# Designing a minibinder against an Acinetobacter DUF4276 family protein

Target, an Acinetobacter DUF4276 family protein: MNIYMLMEGSKSEPIIYDAWIKHLSPNMTRVYDLNLIDQDNFYITSSDGYPRIVTHSIRDSIQDINANPKIDAFWIVVDSEDSTIEQREQIIGNELAKYPLNRSIDIQIIVQKCCIETWGFGNDRVFPNNNIDAELQEYLNFYDIRVDDPENMTYPNDYDGSIASYHFHYLKKILRMKRISYAKNKPNDLDKGYYFDEICIRANTTSHLSTFSKLKNLLEETF

Starting binder: SDEMRGDLSLEEYLIEAVRYLEQLDPSFSEEADELIELATVHGAVTDEVLDTVDRVVVEADEAVDEVDDFPDFMEGLFDELIDAFKAAI

In silico complex, binder last:
């Protein structure tokens, strides 16, 4: 099975999804050139975020897929940010309808509510048990991601940034307390199989992380 | 490794972060080596330095592919880091 993946983010997501796919299916091989697609391959391309994923990247991806008959599936990864899951799905579906595929392709829209870092809160092992500093305590006072669903977290009224920026800095602070250096081009430890397994535990034992659970089910059905 | 990366020393955390910044723009390898020397030889390993490094990594991540003159932007960040590390010793 050969998967063409289009991602909104060009930094963390390709690294993390590469690691998660290989964790669940060691036989899957990432290729960096569409001409190398043969069997059990995945190819990742990225847009420069929203709205470019809608205005350009879906069209270009459909052109690539129509030109390469070995591609079986088209997976599209987007952040919800301040939108609903349904709003993001509808915008992507409307754009897909503009550009006909020349064959039957398994199209999957993967919505990350609110961004990939949101799912990163689902790892109980990285949260510090002791010595919570004043900055982390402020995050916890606003929204305790240990207790409440991280996918429902907003951001403080006085925060000068996006919901994705807030989730990123909150996660980075948690990971710093465990001496795990998290950066956009080196997203330790979201890019590890054990981290995926810990998020699965949270998703399986609570009603939290419903968009992650959809991805987990897709990956388990596919591999 | 598929195991949790944890329990780095403050020094190891700083080294990893500085090498990440060097990876974003390798023309600053001499500045990265200076910062690592300040950490490993001169003891510039404080919470204030870690906070500065964390912020600078975020600023560099946000600026790469966005600013017109990324090396000039990074020069300012490395100057700030060198000043912060020197103030800590």
């Amino acid at each position: 099975m050969n998967i063409y993946m289009l991602m909104e983010g060009s930094k963390s997501e390709p690294i993390i999804y590469d690691a998660w796919i290989k964790h669940l299916s060691p036989n899957m091989t990432r290729v960096y050139d569409l001409n190398l697609i043969d069997q059990d391959n995945f190819y990742i391309t990225s847009s420069d975020g929203y709205p470019r994923i809608v205005t350009h990247s879906i069209r270009d991806s459909i052109q690539d897929i129509n030109a390469n008959p070995k591609i079986d599936a088209f997976w599209i990864v987007v952040d919800s940010e301040d939108s609903t899951i349904e709003q993001r799905e509808q915008i992507i579906g409307n754009e897909l309808a503009k550009y006909p595929l020349n064959r039957s392709i398994d199209i999957q829209i993967i919505v990350q509510k609110c961004c990939i870092e949101t799912w990163g809160f689902g790892n109980d092992r990285v949260f510090p048990n002791n010595n919570i500093d004043a900055e982390l305590q402020e995050y916890l006072n606003f929204y305790d991601i240990r207790v409440d669903d991280p996918e429902n977290m907003t951001y403080p009224n006085d925060y000068d940034g996006s919901i994705a920026s807030y989730h990123f800095h909150y996660l980075k602070k948690i990971l710093r307390m465990k001496r795990i250096s998290y950066a956009k081009n080196k997203p330790n430890d979201l890019d590890k199989g054990y981290y995926f397994d810990e998020i699965c535990i949270r998703a399986n034992t609570t009603s939290h992380l419903s968009t992650f659970s959809k991805l987990k089910n897709l990956l388990e059905e596919t591999f | 490794s598929d195991e949790m990366r944890g329990d780095l020393s403050l020094e190891e955390y700083l080294i990893e972060a500085v090498r990440y910044l060097e990876q974003l723009d390798p023309s600053f390898s001499e500045e990265a080596d200076e910062l690592i020397e300040l950490a490993t030889v001169h003891g510039a390993v404080t919470d204030e330095v870690l906070d500065t490094v964390d912020r600078v990594v975020v600023e560099a991540d946000e600026a790469v592919d966005e600013v017109d003159d990324f090396p000039d932007f990074m020069e300012g960040l490395f100057d700030e880091l060198i000043d912060a590390f020197k103030a800590a010793i």

Every structure and binding outcome here was computed rather than measured.

## The binder's N-terminal loop and helical contacts

When introduced into the starting binder, p.Met4Phe severely impaired predicted binding. Met4 had rested against target Arg125, Val126 and Tyr194, and the variant had no reliable bound model. A rigid ring may have fitted poorly in these surroundings.

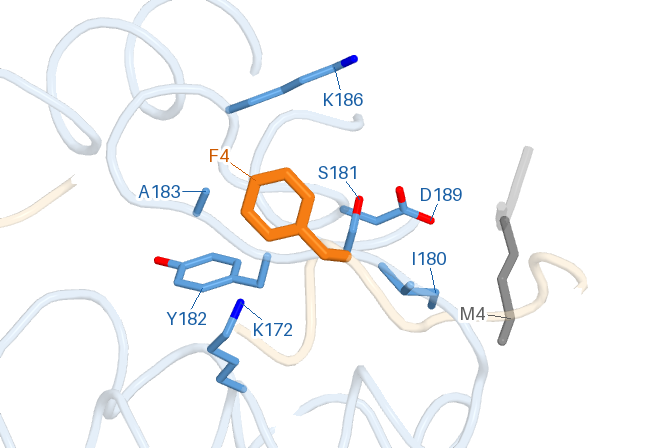
The p.Met4Phe variant overlaid on the earlier pose near target Ile180, Lys186 and Asp189, with the old side chain gray, the new one orange and target residues blue. Only one of the repeated predictions is pictured each time, with dashes for its possible hydrogen bonds; the text counts only contacts that most of the models share.

The binder with p.Asp51Glu was predicted to fall far short of the baseline. Asp51, in helix 3, had formed a salt bridge with target Arg176. Glutamate kept the charge, yet no trustworthy pose emerged, suggesting that side-chain length mattered too.

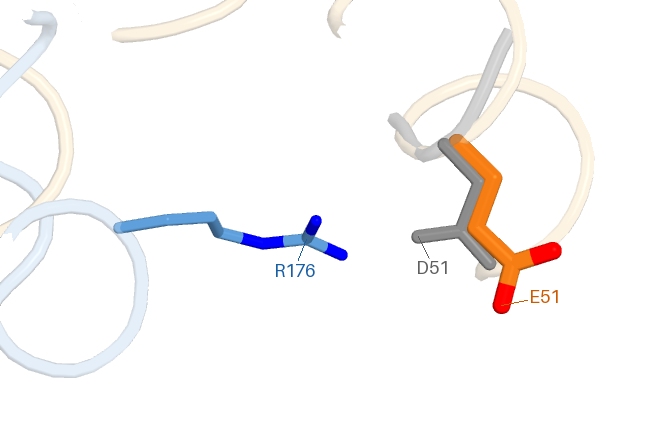
The p.Asp51Glu variant overlaid on the earlier pose beside target Arg176.

The p.Glu16Tyr/p.Val64Trp form was expected to grip the target much less tightly. Glu16, in helix 1, had hydrogen-bonded to target Ser181, while loop residue Val64 had grazed target Lys11 and Asn185. The variant could not be placed with confidence, and neither substitution could be blamed individually.

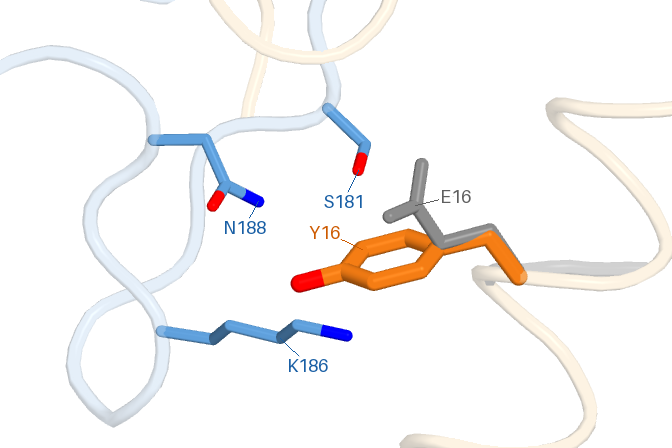
An overlay of p.Glu16Tyr on the earlier pose near target Ser181, Lys186 and Asn188.

Introducing p.Asp47Ala/p.Glu62Gly sharply weakened modelled binding. In helix 3, Asp47 had only brushed target Arg176, and Glu62 target His169. Such slight contacts did not explain the loss of a credible pose, although removing two negative charges or loosening the helix with glycine might have contributed.

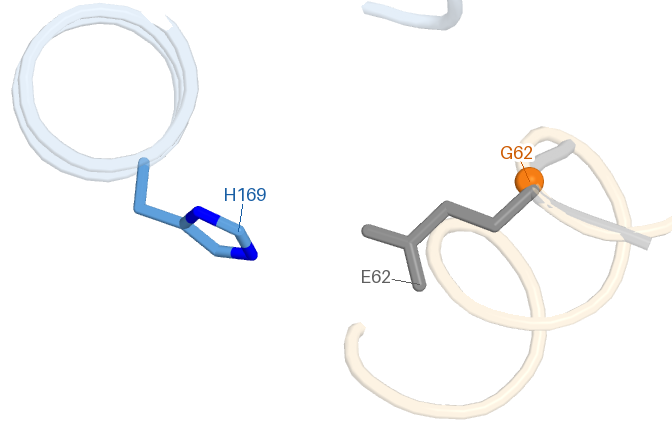
An overlay of p.Glu62Gly on the earlier pose beside target His169.

## Around target Asp189 and Lys186

The binder with p.Arg5Thr was predicted to outbind the baseline, and replaced it. Arg5 had lain against target Asp189 and Lys192, with a backbone hydrogen bond to Asp189. Thr5 kept that bond and added hydrogen bonds to both residues. Binder Glu3 and Leu8 gained backbone hydrogen bonds to target Lys192 and Arg179, respectively, and binder Asp54 paired with target Lys172. A short hydroxyl-bearing side chain apparently let the loop settle more closely.

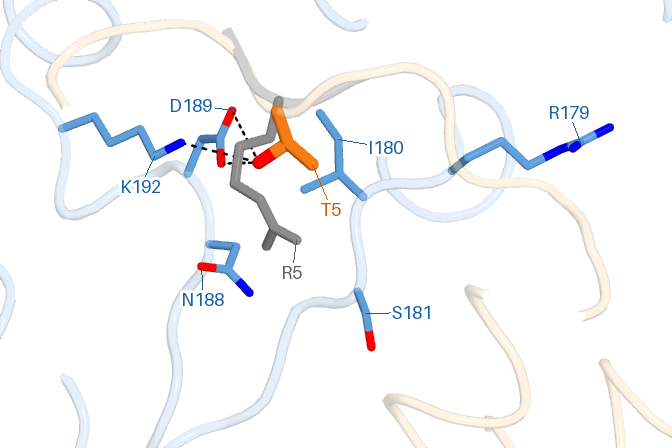
Close-up of p.Arg5Thr with target Ile180, Asp189 and Lys192.

The p.Glu16Gln form held the target far less tightly in the predictions, with no dependable pose. In the new baseline, Glu16 had touched target Ser181, formed a salt bridge with Lys186 and hydrogen-bonded to Asn188. Glutamine is similar in size but neutral, which pointed to a role for the negative charge.

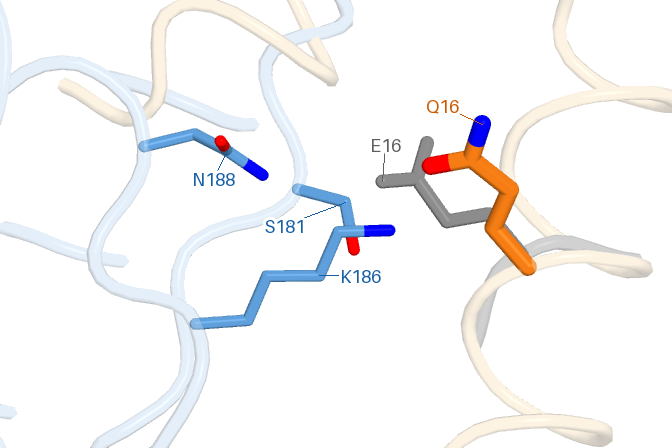
The p.Glu16Gln variant overlaid on the earlier pose near target Ser181, Lys186 and Asn188.

Introduced into the Thr5 baseline, p.Met4Phe again badly impaired predicted binding. Met4 had still leaned on target Arg125, Val126 and Tyr194, and the variant again lacked a convincing pose. Thr5 alone was evidently not enough to accommodate the neighboring ring.

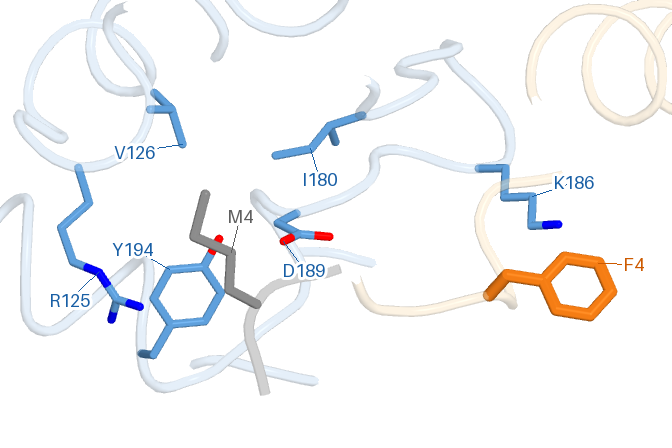
The p.Met4Phe variant overlaid on the earlier pose near target Arg125, Val126 and Tyr194.

## Around target Lys172 and Ser181

The binder with p.Val58Leu underperformed the baseline in the modelling. Val58, in helix 3, had nestled against target Phe168, His169 and Lys172, whereas Leu58 met only the first two. Binder Asp54 also lost its packing and salt bridge with Lys172. Leucine's shape may have disturbed these neighbors without offering anything in return.

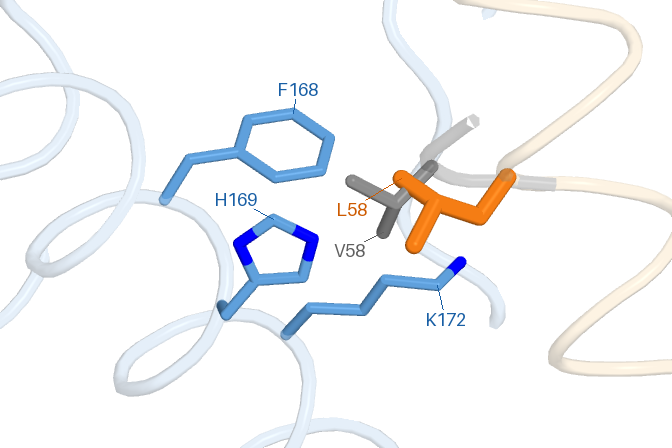
Close-up of p.Val58Leu with target Phe168, His169 and Lys172.

The p.Glu16Lys form was predicted to grip far less tightly and yielded no reliable complex. The substitution put a positive charge where Glu16 had met target Ser181, Lys186 and Asn188. Repulsion from Lys186 was plausible, though neutral glutamine had shown that simply losing the acid could be enough.

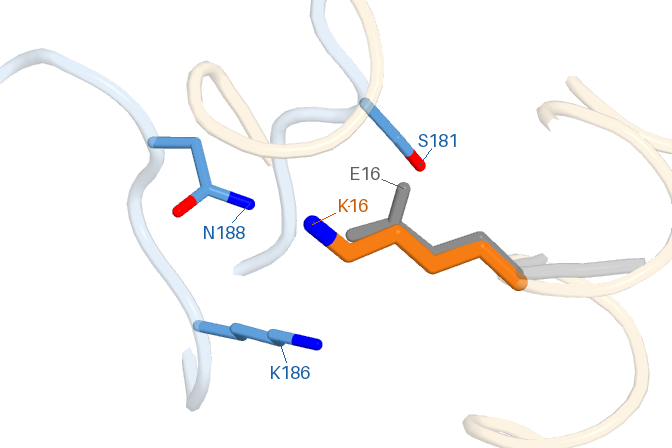
The p.Glu16Lys variant overlaid on the earlier pose near target Ser181, Lys186 and Asn188.

When introduced into helix 1, p.Ala17Glu improved predicted binding and was carried forward. Ala17 had scarcely reached target Ser181, but Glu17 hydrogen-bonded to it and formed a salt bridge with target Lys172. These gains apparently outweighed the costs. Binder Asp54 lost its own bridge to Lys172, Glu16 lost its bond to target Asn188, and Asp47 approached the like-charged target Asp133.

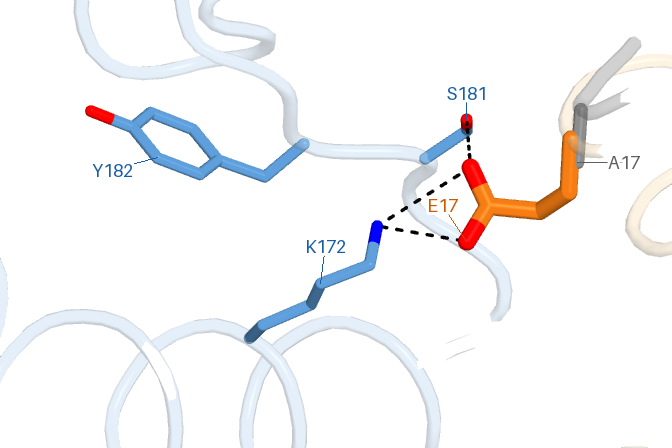
Close-up of p.Ala17Glu with target Lys172, Ser181 and Tyr182.

## Hydrogen bonds from the loop and helix 3

The binder with p.Asp2Arg was predicted to trail the Thr5/Glu17 baseline by a wide margin. Asp2 had hydrogen-bonded to the backbone of target Gly193 and Tyr194, whereas Arg2 merely skimmed Tyr194. Binder Glu3 also lost its backbone bond to target Lys192. A carboxylate can accept hydrogen bonds from backbone amides and arginine's side chain cannot, so the loop's tip probably lost its anchor.

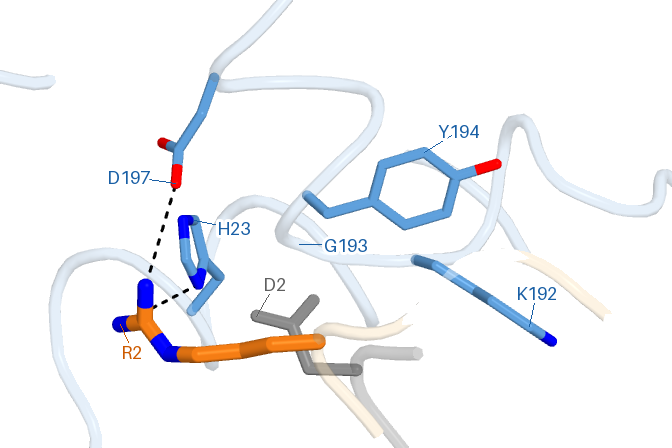
Close-up of p.Asp2Arg with target Lys192, Gly193 and Tyr194.

The p.Thr5Tyr/p.Val58Asp form was expected to hold the target much more loosely. Tyr5 gave up threonine's contacts with target Ile180, Asp189 and Lys192, instead lying against Arg125 and Val126 and hydrogen-bonding to Arg125. Binder Met4 lost its packing on target Val126 and Lys178. Asp58 hardly reached target His169, where valine had packed against both it and Phe168. Either a displaced loop or the lost packing could have been responsible.

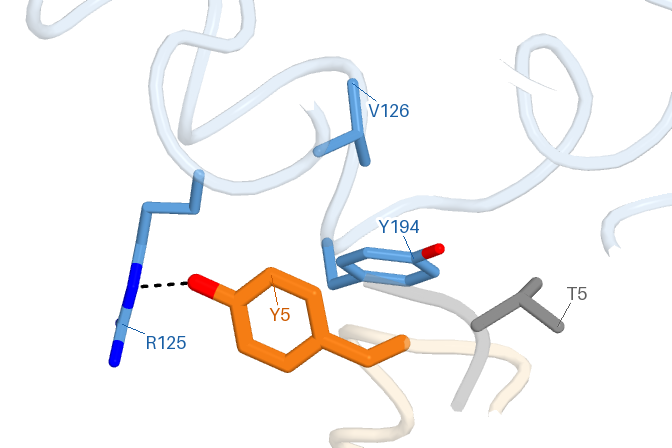
Close-up of p.Thr5Tyr near target Arg125, Val126 and Tyr194, with the old binder overlaid on the new pose.

Introducing p.Asp61Asn greatly impaired computed binding. Asp61, in helix 3, had packed against target Phe168 and Lys184, hydrogen-bonded to the Lys184 backbone and used its own backbone to bond with target Lys11. Asn61 kept only the Lys184 packing, and binder Tyr20 lost its hydrogen bonds to target Asn185. The carboxylate seemed to secure a network spanning two binder helices.

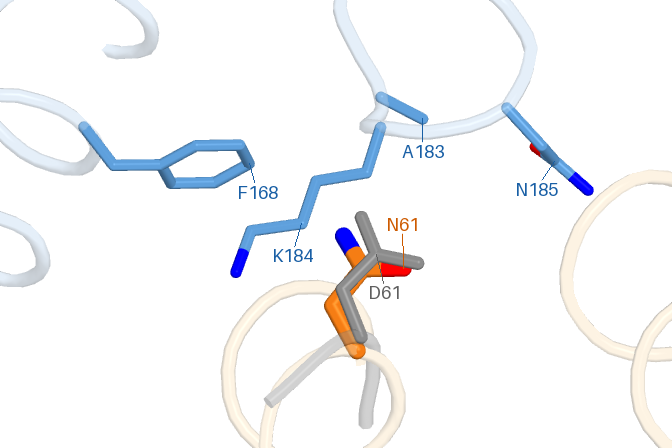
Close-up of p.Asp61Asn with target Phe168, Lys184 and Asn185.

The binder with p.Thr5Gln/p.Val58Asp ranked far below the baseline in predicted binding. Gln5 kept the backbone bond to target Asp189 and reached the Ser181 backbone, but lost threonine's other hydrogen bonds to Asp189 and Lys192. Asp58 traded packing on target Phe168 and His169 for a salt bridge with Lys172, while binder Glu17 lost its bridge to that lysine. The two acids may have competed, although neither substitution was tested alone.

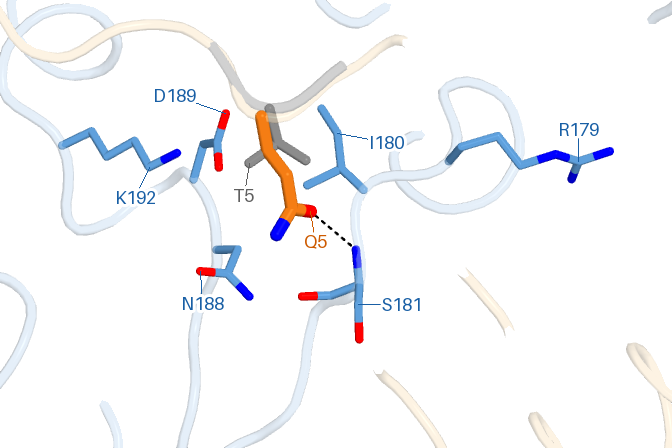
Close-up of p.Thr5Gln with target Ser181, Asp189 and Lys192.

## The helix 1 edge and the nonpolar contacts

The p.Glu16Asp form was predicted to grip the target less tightly. Glu16 had packed against target Ser181 in this baseline, but the shorter Asp16 made only glancing contact, and binder Asp51 lost a salt bridge with target Lys173. The setback was milder than with glutamine or lysine in the earlier baseline, suggesting that charge mattered most here and reach came second.

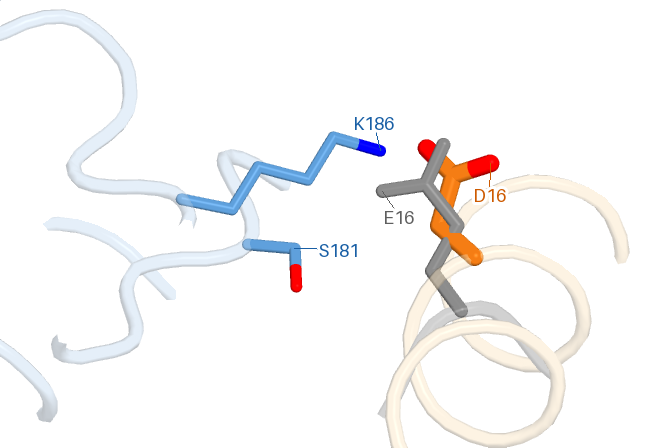
Close-up of p.Glu16Asp with target Ser181 and Lys186.

When introduced together, p.Met4Phe/p.Val58Tyr improved predicted binding, giving a new baseline. Phe4 kept methionine's contacts with target Lys178 and Tyr194 but exchanged Arg125 and Val126 for Ile180. Tyr58, like valine, packed against target Phe168 and His169, both possible partners for an aromatic ring. Binder Asp7 gained a salt bridge and a backbone-to-backbone hydrogen bond with target Lys178, while Thr5 and Glu3 lost their hydrogen bonds to target Lys192.

Phe4 had fared badly in two earlier rounds, so its effect seemed to depend on context. Tyr58, the previously acquired Glu17, or both might have made the difference, and neither new substitution could take the credit alone.

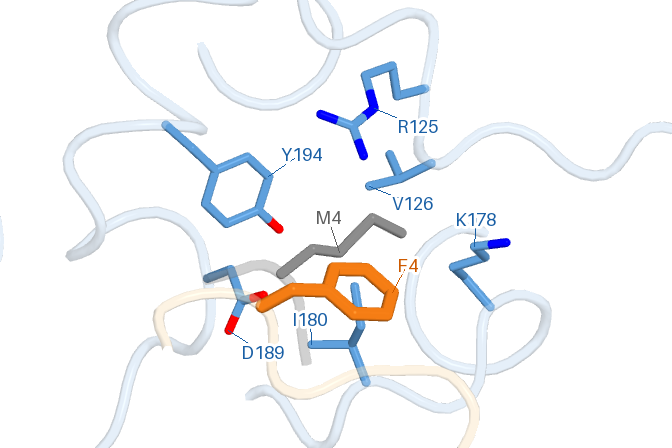
Close-up of p.Met4Phe with target Lys178, Ile180 and Tyr194.

## What the target wants from a binder

The best design carried p.Met4Phe/p.Arg5Thr/p.Ala17Glu/p.Val58Tyr. It had a confidently modelled interface and was predicted to bind far better than the starting binder.

Its sequence: SDEFTGDLSLEEYLIEEVRYLEQLDPSFSEEADELIELATVHGAVTDEVLDTVDRVVYEADEAVDEVDDFPDFMEGLFDELIDAFKAAI

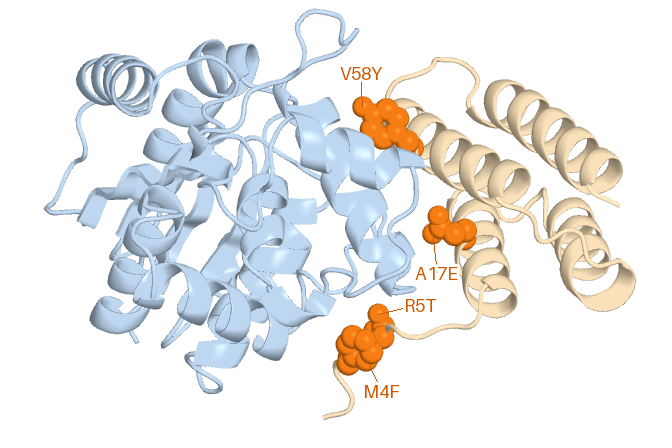
The final complex, with the target pale blue, the binder pale orange and side chains that differ from the start as orange spheres.

The predictions favored acids of the right length facing the target's basic surface. Binder Glu16 paired with target Lys186, Glu17 with Lys172, Asp51 with Arg176, and Asp54 with both Lys172 and Arg176, while Asp61 bonded to the Lys184 backbone. In the binder's N-terminal loop, they favored keeping Asp2 and placing a small, polar threonine at position 5, against target Asp189.

Aromatic residues supplied much of the packing. Binder Tyr13 lay against target Arg176 and Arg179 through Ser181, and Tyr20 against Ala183, Asn185 and Lys186, though neither was varied. Binder Phe4, against target Lys178, Ile180 and Tyr194, and Tyr58, against Phe168 and His169, were favored as a pair in the presence of Thr5 and Glu17.

The predictions argued against neutralizing binder positions 16 or 61, making 2 or 16 positive, lengthening Asp51, shortening Glu16, or using leucine at 58. They also disfavored combining a larger residue at 5 with aspartate at 58, and introducing Phe4 without its supporting substitutions.